Interviewer: This site on the response regulator MprA, from Desulfovibrionaceae, poses a mixed problem: a binder must cover a hydrophobic patch while accommodating the charged and polar groups around it.

The target is: MTVKARILVVDDEDRFRQSLCRLLRAEGLTVDSAASGLDALNKLATNEFDVVLLDMRMPGMSGAETFTEIQLQGFDVETVCLTGHTSISDAMKLLHNGVFDYLLKPASMQEILDTVQRAMERKLLRHGEIGVSELLDGSGSR

The starting 66-residue minibinder is: GLLEKAREELLILKNAPDKDFWYYYQKANEAIMDYEAEYNDEEAKRLWAELDSLLDAHEPEVEAAN

Computed backbone of the complex, before any changes:
């Protein structure tokens, strides 16, 4: 299955965010970014995305608060949390609230890509755009 | 100390295989942030410049000769 997800990277640390976006784009993904939870919500309101990579620790609006707003506003995205050791319990609570998964920093590029692919597949299944056969076979050609 | 840690992580990143670049980039980034949080001096600027230089020199294998 080679469906390409549209990614929003949300992280307040400029170098980390820009570098991650650069490397994800080199992997062939369509990527935009947001430096804060508020910026992320504005971009979600004006552009279409499939997967949000959401940092748990941000000043002002936290990752958990940002996810709450994503749900409240009804944005149709799958969220993957990026978390450090001190934020694991918060990330686990978000799993119960509908976050797709979490990744411990430092997560490898392969871990990120695999998780994004699984999140995108869950979104497509929810929409009836692919079936279990297409997931298992990877031959959902059009 | 913090300076030695940041320099060590930059050296590791410089020598890392391409497949591990993002992992060690994150390690170096964290170490430099820790140093900068304590000292915020000209050496912090040099550490960041080295990190930026290593990223600029990094070419994902998919991009090159195609």
């Amino acid at each position: 299955m080679t469906v390409k997800a549209r990614i929003l990277v949300v992280d307040d640390e400029d170098r980390f965010r820009q570098s991650l976006c650069r490397l994800l784009r080199a992997e062939g993904l369509t990527v935009d970014s947001a430096a804060s939870g508020l910026d992320a919500l504005n971009k979600l309101a004006t552009n279409e995305f499939d997967v949000v990579l959401l940092d748990m620790r941000m000043p002002g609006m936290s990752g958990a608060e940002t996810f709450t707003e994503i749900q409240l506003q009804g944005f149709d995205v799958e969220t993957v949390c990026l978390t450090g050791h001190t934020s694991i319990s918060d990330a686990m609570k978000l799993l119960h609230n509908g976050v797709f998964d979490y990744l411990l920093k430092p997560a490898s590029m392969q871990e990120i890509l695999d998780t994004v692919q699984r999140a995108m597949e869950r979104k497509l299944l929810r929409h009836g755009e692919i079936g279990v056969s297409e997931l298992l076979d990877g031959s959902g050609s059009r | 100390g913090l300076l030695e840690k940041a320099r060590e992580e930059l050296l590791i990143l410089k020598n890392a295989p391409d497949k591990d670049f993002w992992y060690y980039y994150q390690k170096a980034n964290e170490a430099i942030m820790d140093y900068e949080a304590e000292y915020n001096d000209e050496e912090a600027k040099r550490l960041w410049a080295e990190l930026d230089s290593l990223l600029d020199a990094h070419e994902p294998e998919v991009e090159a000769a195609n």

How do they meet?

Designer: Through the binder's second and third helices. All structures and binding effects here are computed, not measured. Each round is compared with the reference, the best design so far.

Interviewer: What happens with binder Trp22 to Val and Asn29 to His?

Designer: On helix 2, Trp22 lies against target Phe16, Ser19, Leu20, Leu23 and Met109, while Asn29 hydrogen-bonds to target Glu13. The pair is predicted to impair binding. No reliable pose emerges. Valine may be too small for the patch, but either mutation could be responsible.

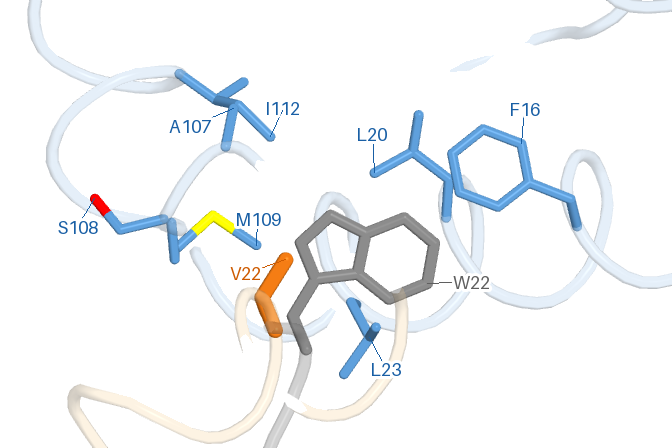
Trp22 to Val near target Phe16, Leu20, Leu23 and Met109, with the old side chain gray, the new one orange and target residues blue. Only one of the repeated predictions is pictured each time, with dashes for its possible hydrogen bonds; a bond that most other predictions lack is treated as absent in the text.

Interviewer: And Trp48 to Phe?

Designer: Trp48, on helix 3, rests against target Arg15. This mutation is predicted to improve binding greatly and enters the reference. Phe48 keeps that contact, while binder Glu59 gains a backbone hydrogen bond to target Arg22 and contact with target Ala26. The smaller ring may let the helix settle better.

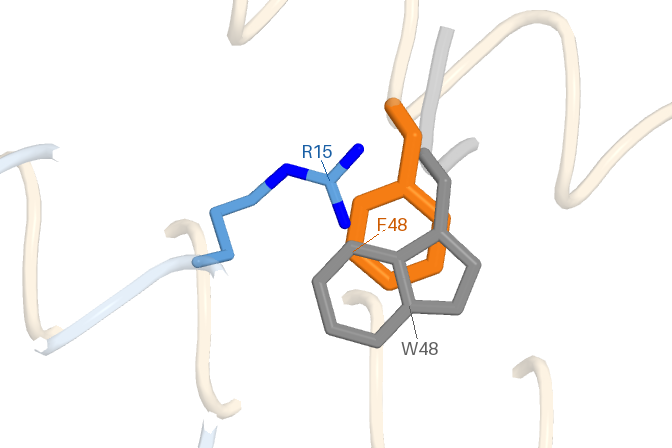
Trp48 to Phe beside target Arg15.

Interviewer: What about Glu63 to Ile?

Designer: Glu63, late in helix 3, has no lasting target contact. Predicted binding is essentially unchanged, so the reference stays. Isoleucine finds no partner either.

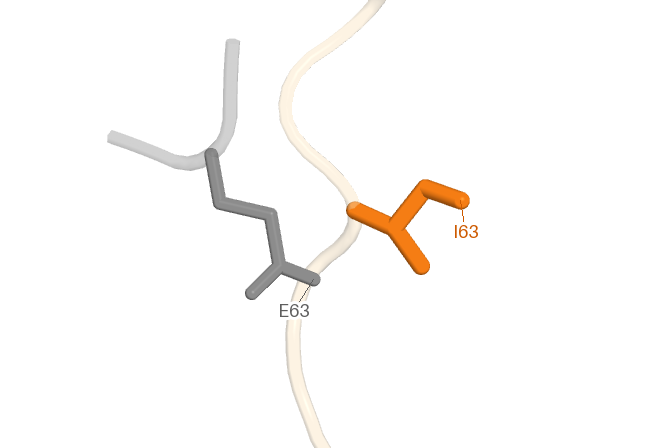
Glu63 to Ile, with the old binder overlaid on the new pose and no target residue nearby.

Interviewer: Leu55 to Tyr together with Asp56 to Gln?

Designer: From helix 3, Leu55 touches target Ser19, Arg22 and Leu23, and Asp56 forms a salt bridge with that arginine. The combination is predicted to impair binding severely. The variant cannot be placed with confidence. Tyrosine may crowd the target helix, and neutral glutamine gives up the charge pairing.

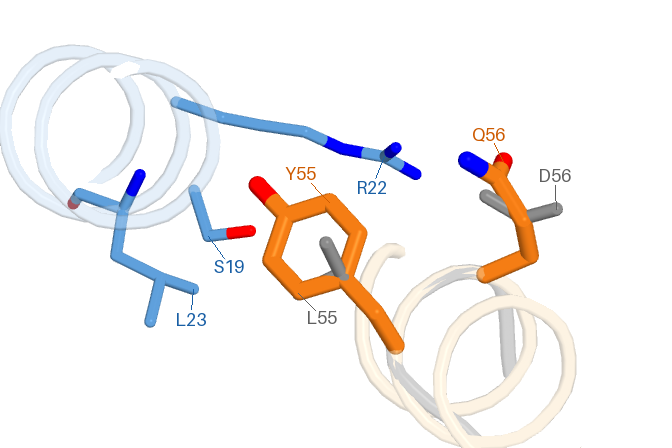
Leu55 to Tyr and Asp56 to Gln, overlaid on the earlier pose, near target Ser19, Arg22 and Leu23.

Interviewer: How do Phe48 to Leu and Leu55 to Phe fare?

Designer: Phe48 contacts target Arg15, and Leu55 target Ser19, Arg22 and Leu23. A large impairment is predicted. Both replacements keep those partners, binder Trp22 gains target Ser108, and binder Glu59 loses target Ala26. These modest shifts hardly explain so large an effect.

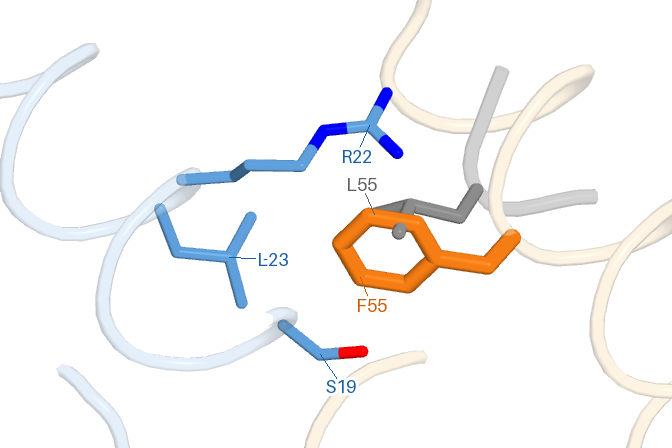
Leu55 to Phe against target Ser19, Arg22 and Leu23.

Interviewer: Tyr25 to Asn with Asp52 to Trp?

Designer: Tyr25, on helix 2, touches and hydrogen-bonds to target Ser19, and Asp52, on helix 3, makes a salt bridge with target Arg15. Changing both is predicted to impair binding sharply. With no dependable pose, I can only suspect lost ring packing and lost charge pairing.

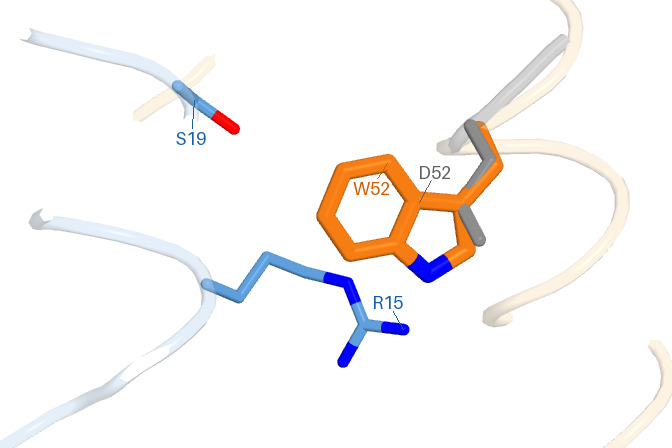
Asp52 to Trp, overlaid on the earlier pose, near target Arg15 and Ser19.

Interviewer: What of Tyr23 to Phe and Asp56 to Glu?

Designer: Tyr23, on helix 2, meets Pro106 in a target loop, while Asp56 pairs with target Arg22. Predicted binding is heavily impaired. Phe23 keeps the proline, but Glu56 only grazes the arginine. Binder Tyr25 and Glu59 lose their hydrogen bonds, although binder Trp22 gains target Ser108 and Ile112. Glutamate's extra carbon may misplace the charge, though the missing tyrosine hydroxyl could also matter.

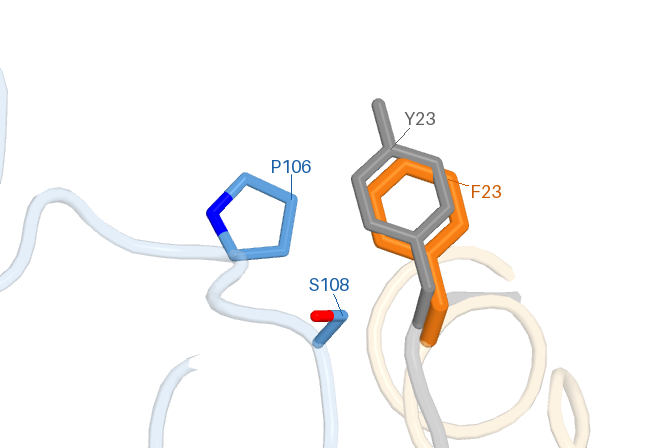
Tyr23 to Phe beside target Pro106 and Ser108.

Interviewer: And Tyr25 to Thr alone?

Designer: Tyr25 gives target Ser19 both packing and a hydrogen bond. Replacing it is predicted to impair binding greatly. The resulting pose is uncertain. Threonine has a hydroxyl too but, like asparagine, probably lacks the ring's reach and surface.

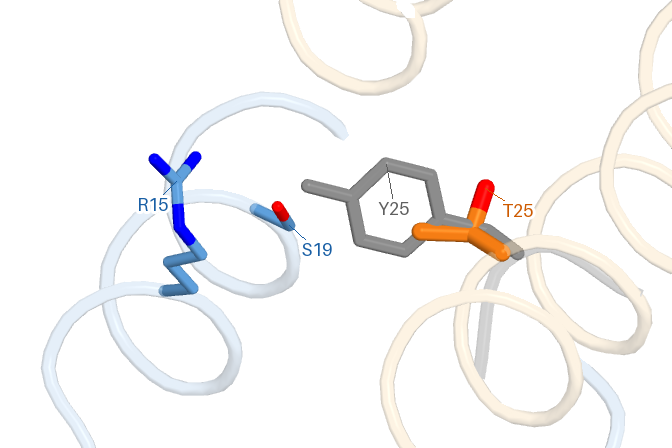
Tyr25 to Thr near target Arg15 and Ser19.

Interviewer: Trp22 to Phe, combined with Glu63 to Ile?

Designer: Trp22 covers the hydrophobic patch, and Glu63 has no steady partner. Together the mutations are predicted to improve binding, and both join the reference. Phe22 keeps tryptophan's contacts and adds target Ile112, while Ile63 stays unengaged. This comes despite binder Tyr25 and Glu59 losing their hydrogen bonds and Leu55 leaving target Leu23. Since Ile63 alone is neutral, Phe22 probably deserves the credit, perhaps through a snugger fit.

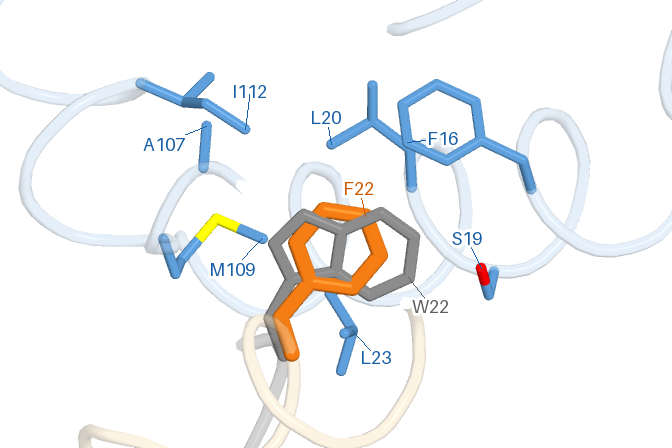
Trp22 to Phe among target Phe16, Leu20, Leu23, Met109 and Ile112.

Interviewer: What does Glu30 to Lys do?

Designer: Glu30, on helix 2, makes no persistent target contact. Reversing its charge leaves predicted binding about level, and the reference stands. The lysine also lacks a partner.

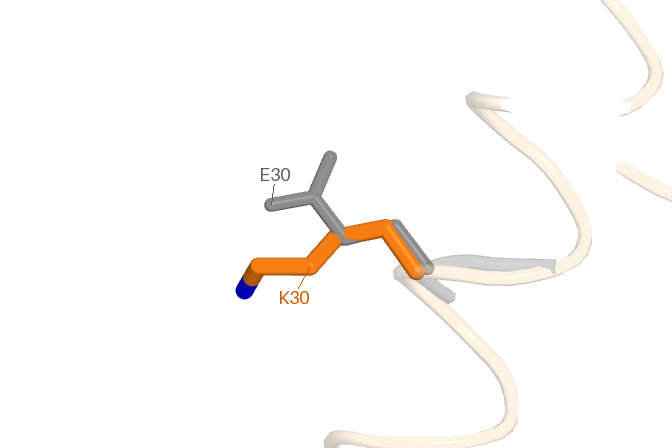
Glu30 to Lys, with no target residue close enough to draw.

Interviewer: Lys14 to Arg plus Glu61 to Lys?

Designer: Neither Lys14 on helix 1 nor Glu61 on helix 3 steadily touches the target. The prediction hardly moves, so neither mutation is kept. Their replacements are equally unengaged.

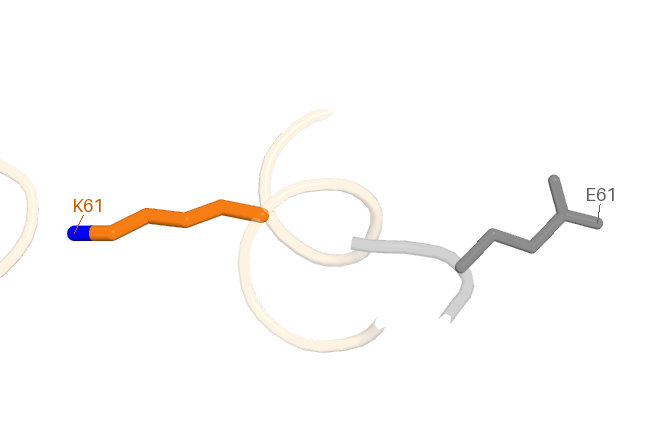
Glu61 to Lys, with the old binder superimposed on the new pose and no target residue nearby.

Interviewer: And Lys14 to Arg by itself?

Designer: Lys14 lies outside the interface, and no real change in binding is predicted. Arginine preserves the charge, adds no contact and is not carried forward.

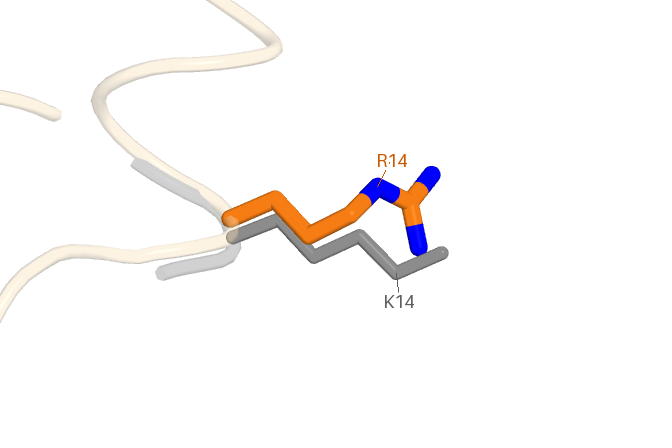
Lys14 to Arg, with no target residue in drawing range.

Interviewer: How about Glu30 to Lys with Glu61 to Lys?

Designer: Neither glutamate holds on to the target. This pair is predicted to improve binding and becomes part of the reference. The lysines make no steady contacts, but binder Leu55 regains target Leu23, and binder Val62 and Ile63 reach target Ala26. Neither lysine helps in its earlier round, so the combined charge shift may matter, though that is only an inference.

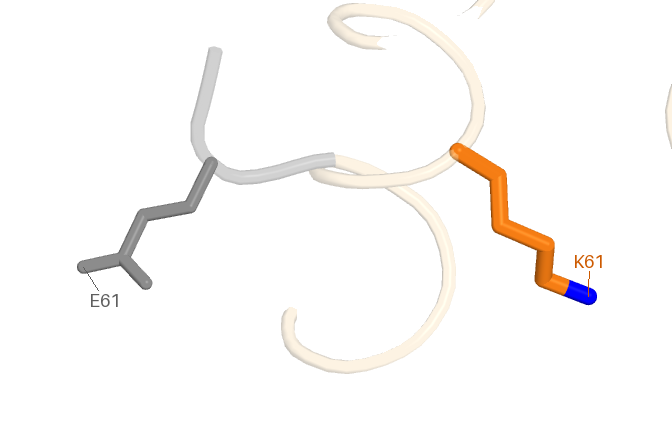
Glu61 to Lys, with the old binder laid over the new pose and no target residue close by.

Interviewer: Tyr23 to Leu and His58 to Met?

Designer: Tyr23 now touches target Pro106 and Ser108, while His58, on helix 3, just brushes target Leu23. Binding is predicted to stay much the same, and the reference holds. The new leucine keeps both loop contacts and adds target Ala107. Met58 still only skims target Leu23, which binder Phe21 now contacts. An aliphatic side chain apparently can serve against this loop.

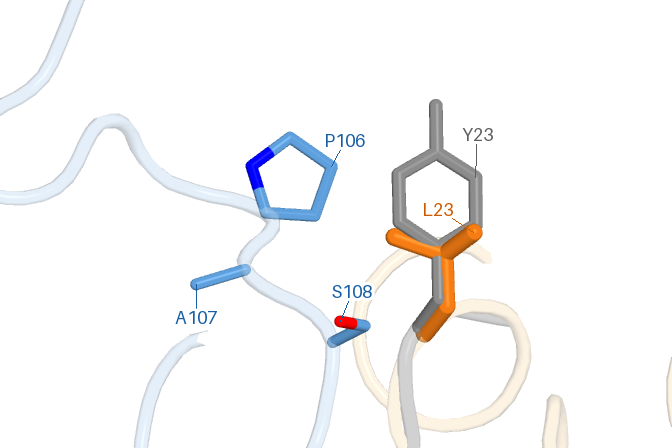
Tyr23 to Leu beside target Pro106, Ala107 and Ser108.

Interviewer: What follows from Asp52 to Lys and Asn66 to Tyr?

Designer: Asp52 pairs with target Arg15. The terminal Asn66 hydrogen-bonds to the backbone of target Ala26 and touches target Glu27. These mutations are predicted to impair binding substantially. Neither new residue holds a contact, and packing on target Leu23 and Ala26 by helix 3 diminishes. Lysine probably repels the arginine, and tyrosine may be too bulky for asparagine's place, but their effects are not separated.

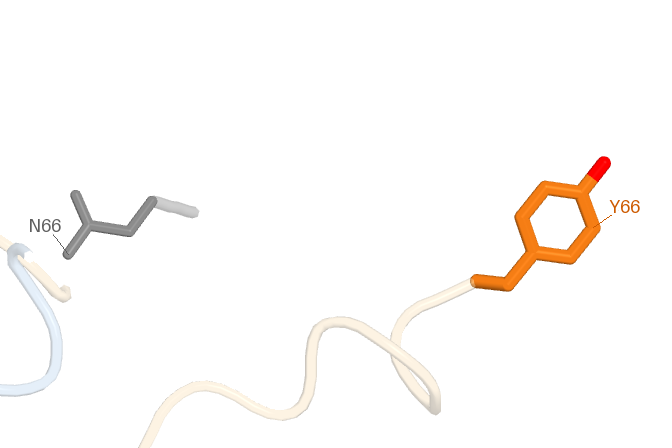
Asn66 to Tyr, with the old binder overlaid on the new pose and no target residue near enough to show.

Interviewer: And Gln26 to Val with Met33 to Val?

Designer: On helix 2, Gln26 contacts target Phe16 and Pro106 and hydrogen-bonds to the backbone of target Ala107. Met33 leans on target Glu13. The prediction is strongly impaired binding. Val26 keeps the packing without the hydrogen bond, Val33 loses contact, and binder Ile63 and Asn66 disengage. Valine's short, nonpolar side chain and modest helix preference could hurt at either position.

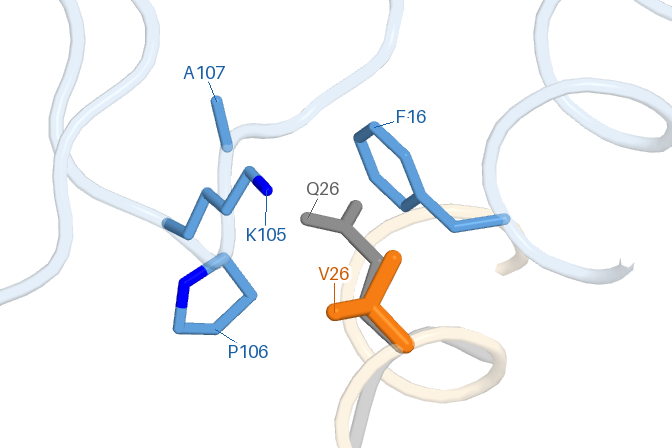
Gln26 to Val near target Phe16, Lys105, Pro106 and Ala107.

Interviewer: Which design ranks highest overall?

Designer: The one carrying Trp22 to Phe, Glu30 to Lys, Trp48 to Phe, Glu61 to Lys and Glu63 to Ile. Its interface is confidently modelled, and its predicted binding is far better than the starting design's.

Its sequence is: GLLEKAREELLILKNAPDKDFFYYYQKANKAIMDYEAEYNDEEAKRLFAELDSLLDAHEPKVIAAN

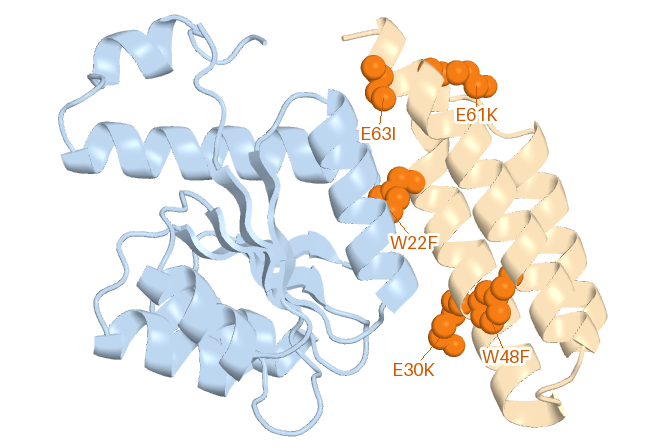
The final complex, with the target pale blue, the binder pale orange and side chains that differ from the start as orange spheres.

Interviewer: So what does this target want from a binder?

Designer: The predictions favor phenylalanine over tryptophan at binder position 48, against target Arg15, and probably at 22, on the hydrophobic patch. They favor Tyr25 over shorter polar residues against target Ser19, while position 23 accepts tyrosine or leucine at the loop.

Paired mutations suggest keeping Asp52 and Asp56 opposite target Arg15 and Arg22, with Leu55 between them, along with Met33 and the hydrogen-bonding amides Gln26, Asn29 and Asn66. Lysines at 30 and 61 are favored together. The designs to avoid are those that shorten the contact residues of helix 2 to valine, put an aromatic ring at 55, or disturb either aspartate's charge or reach.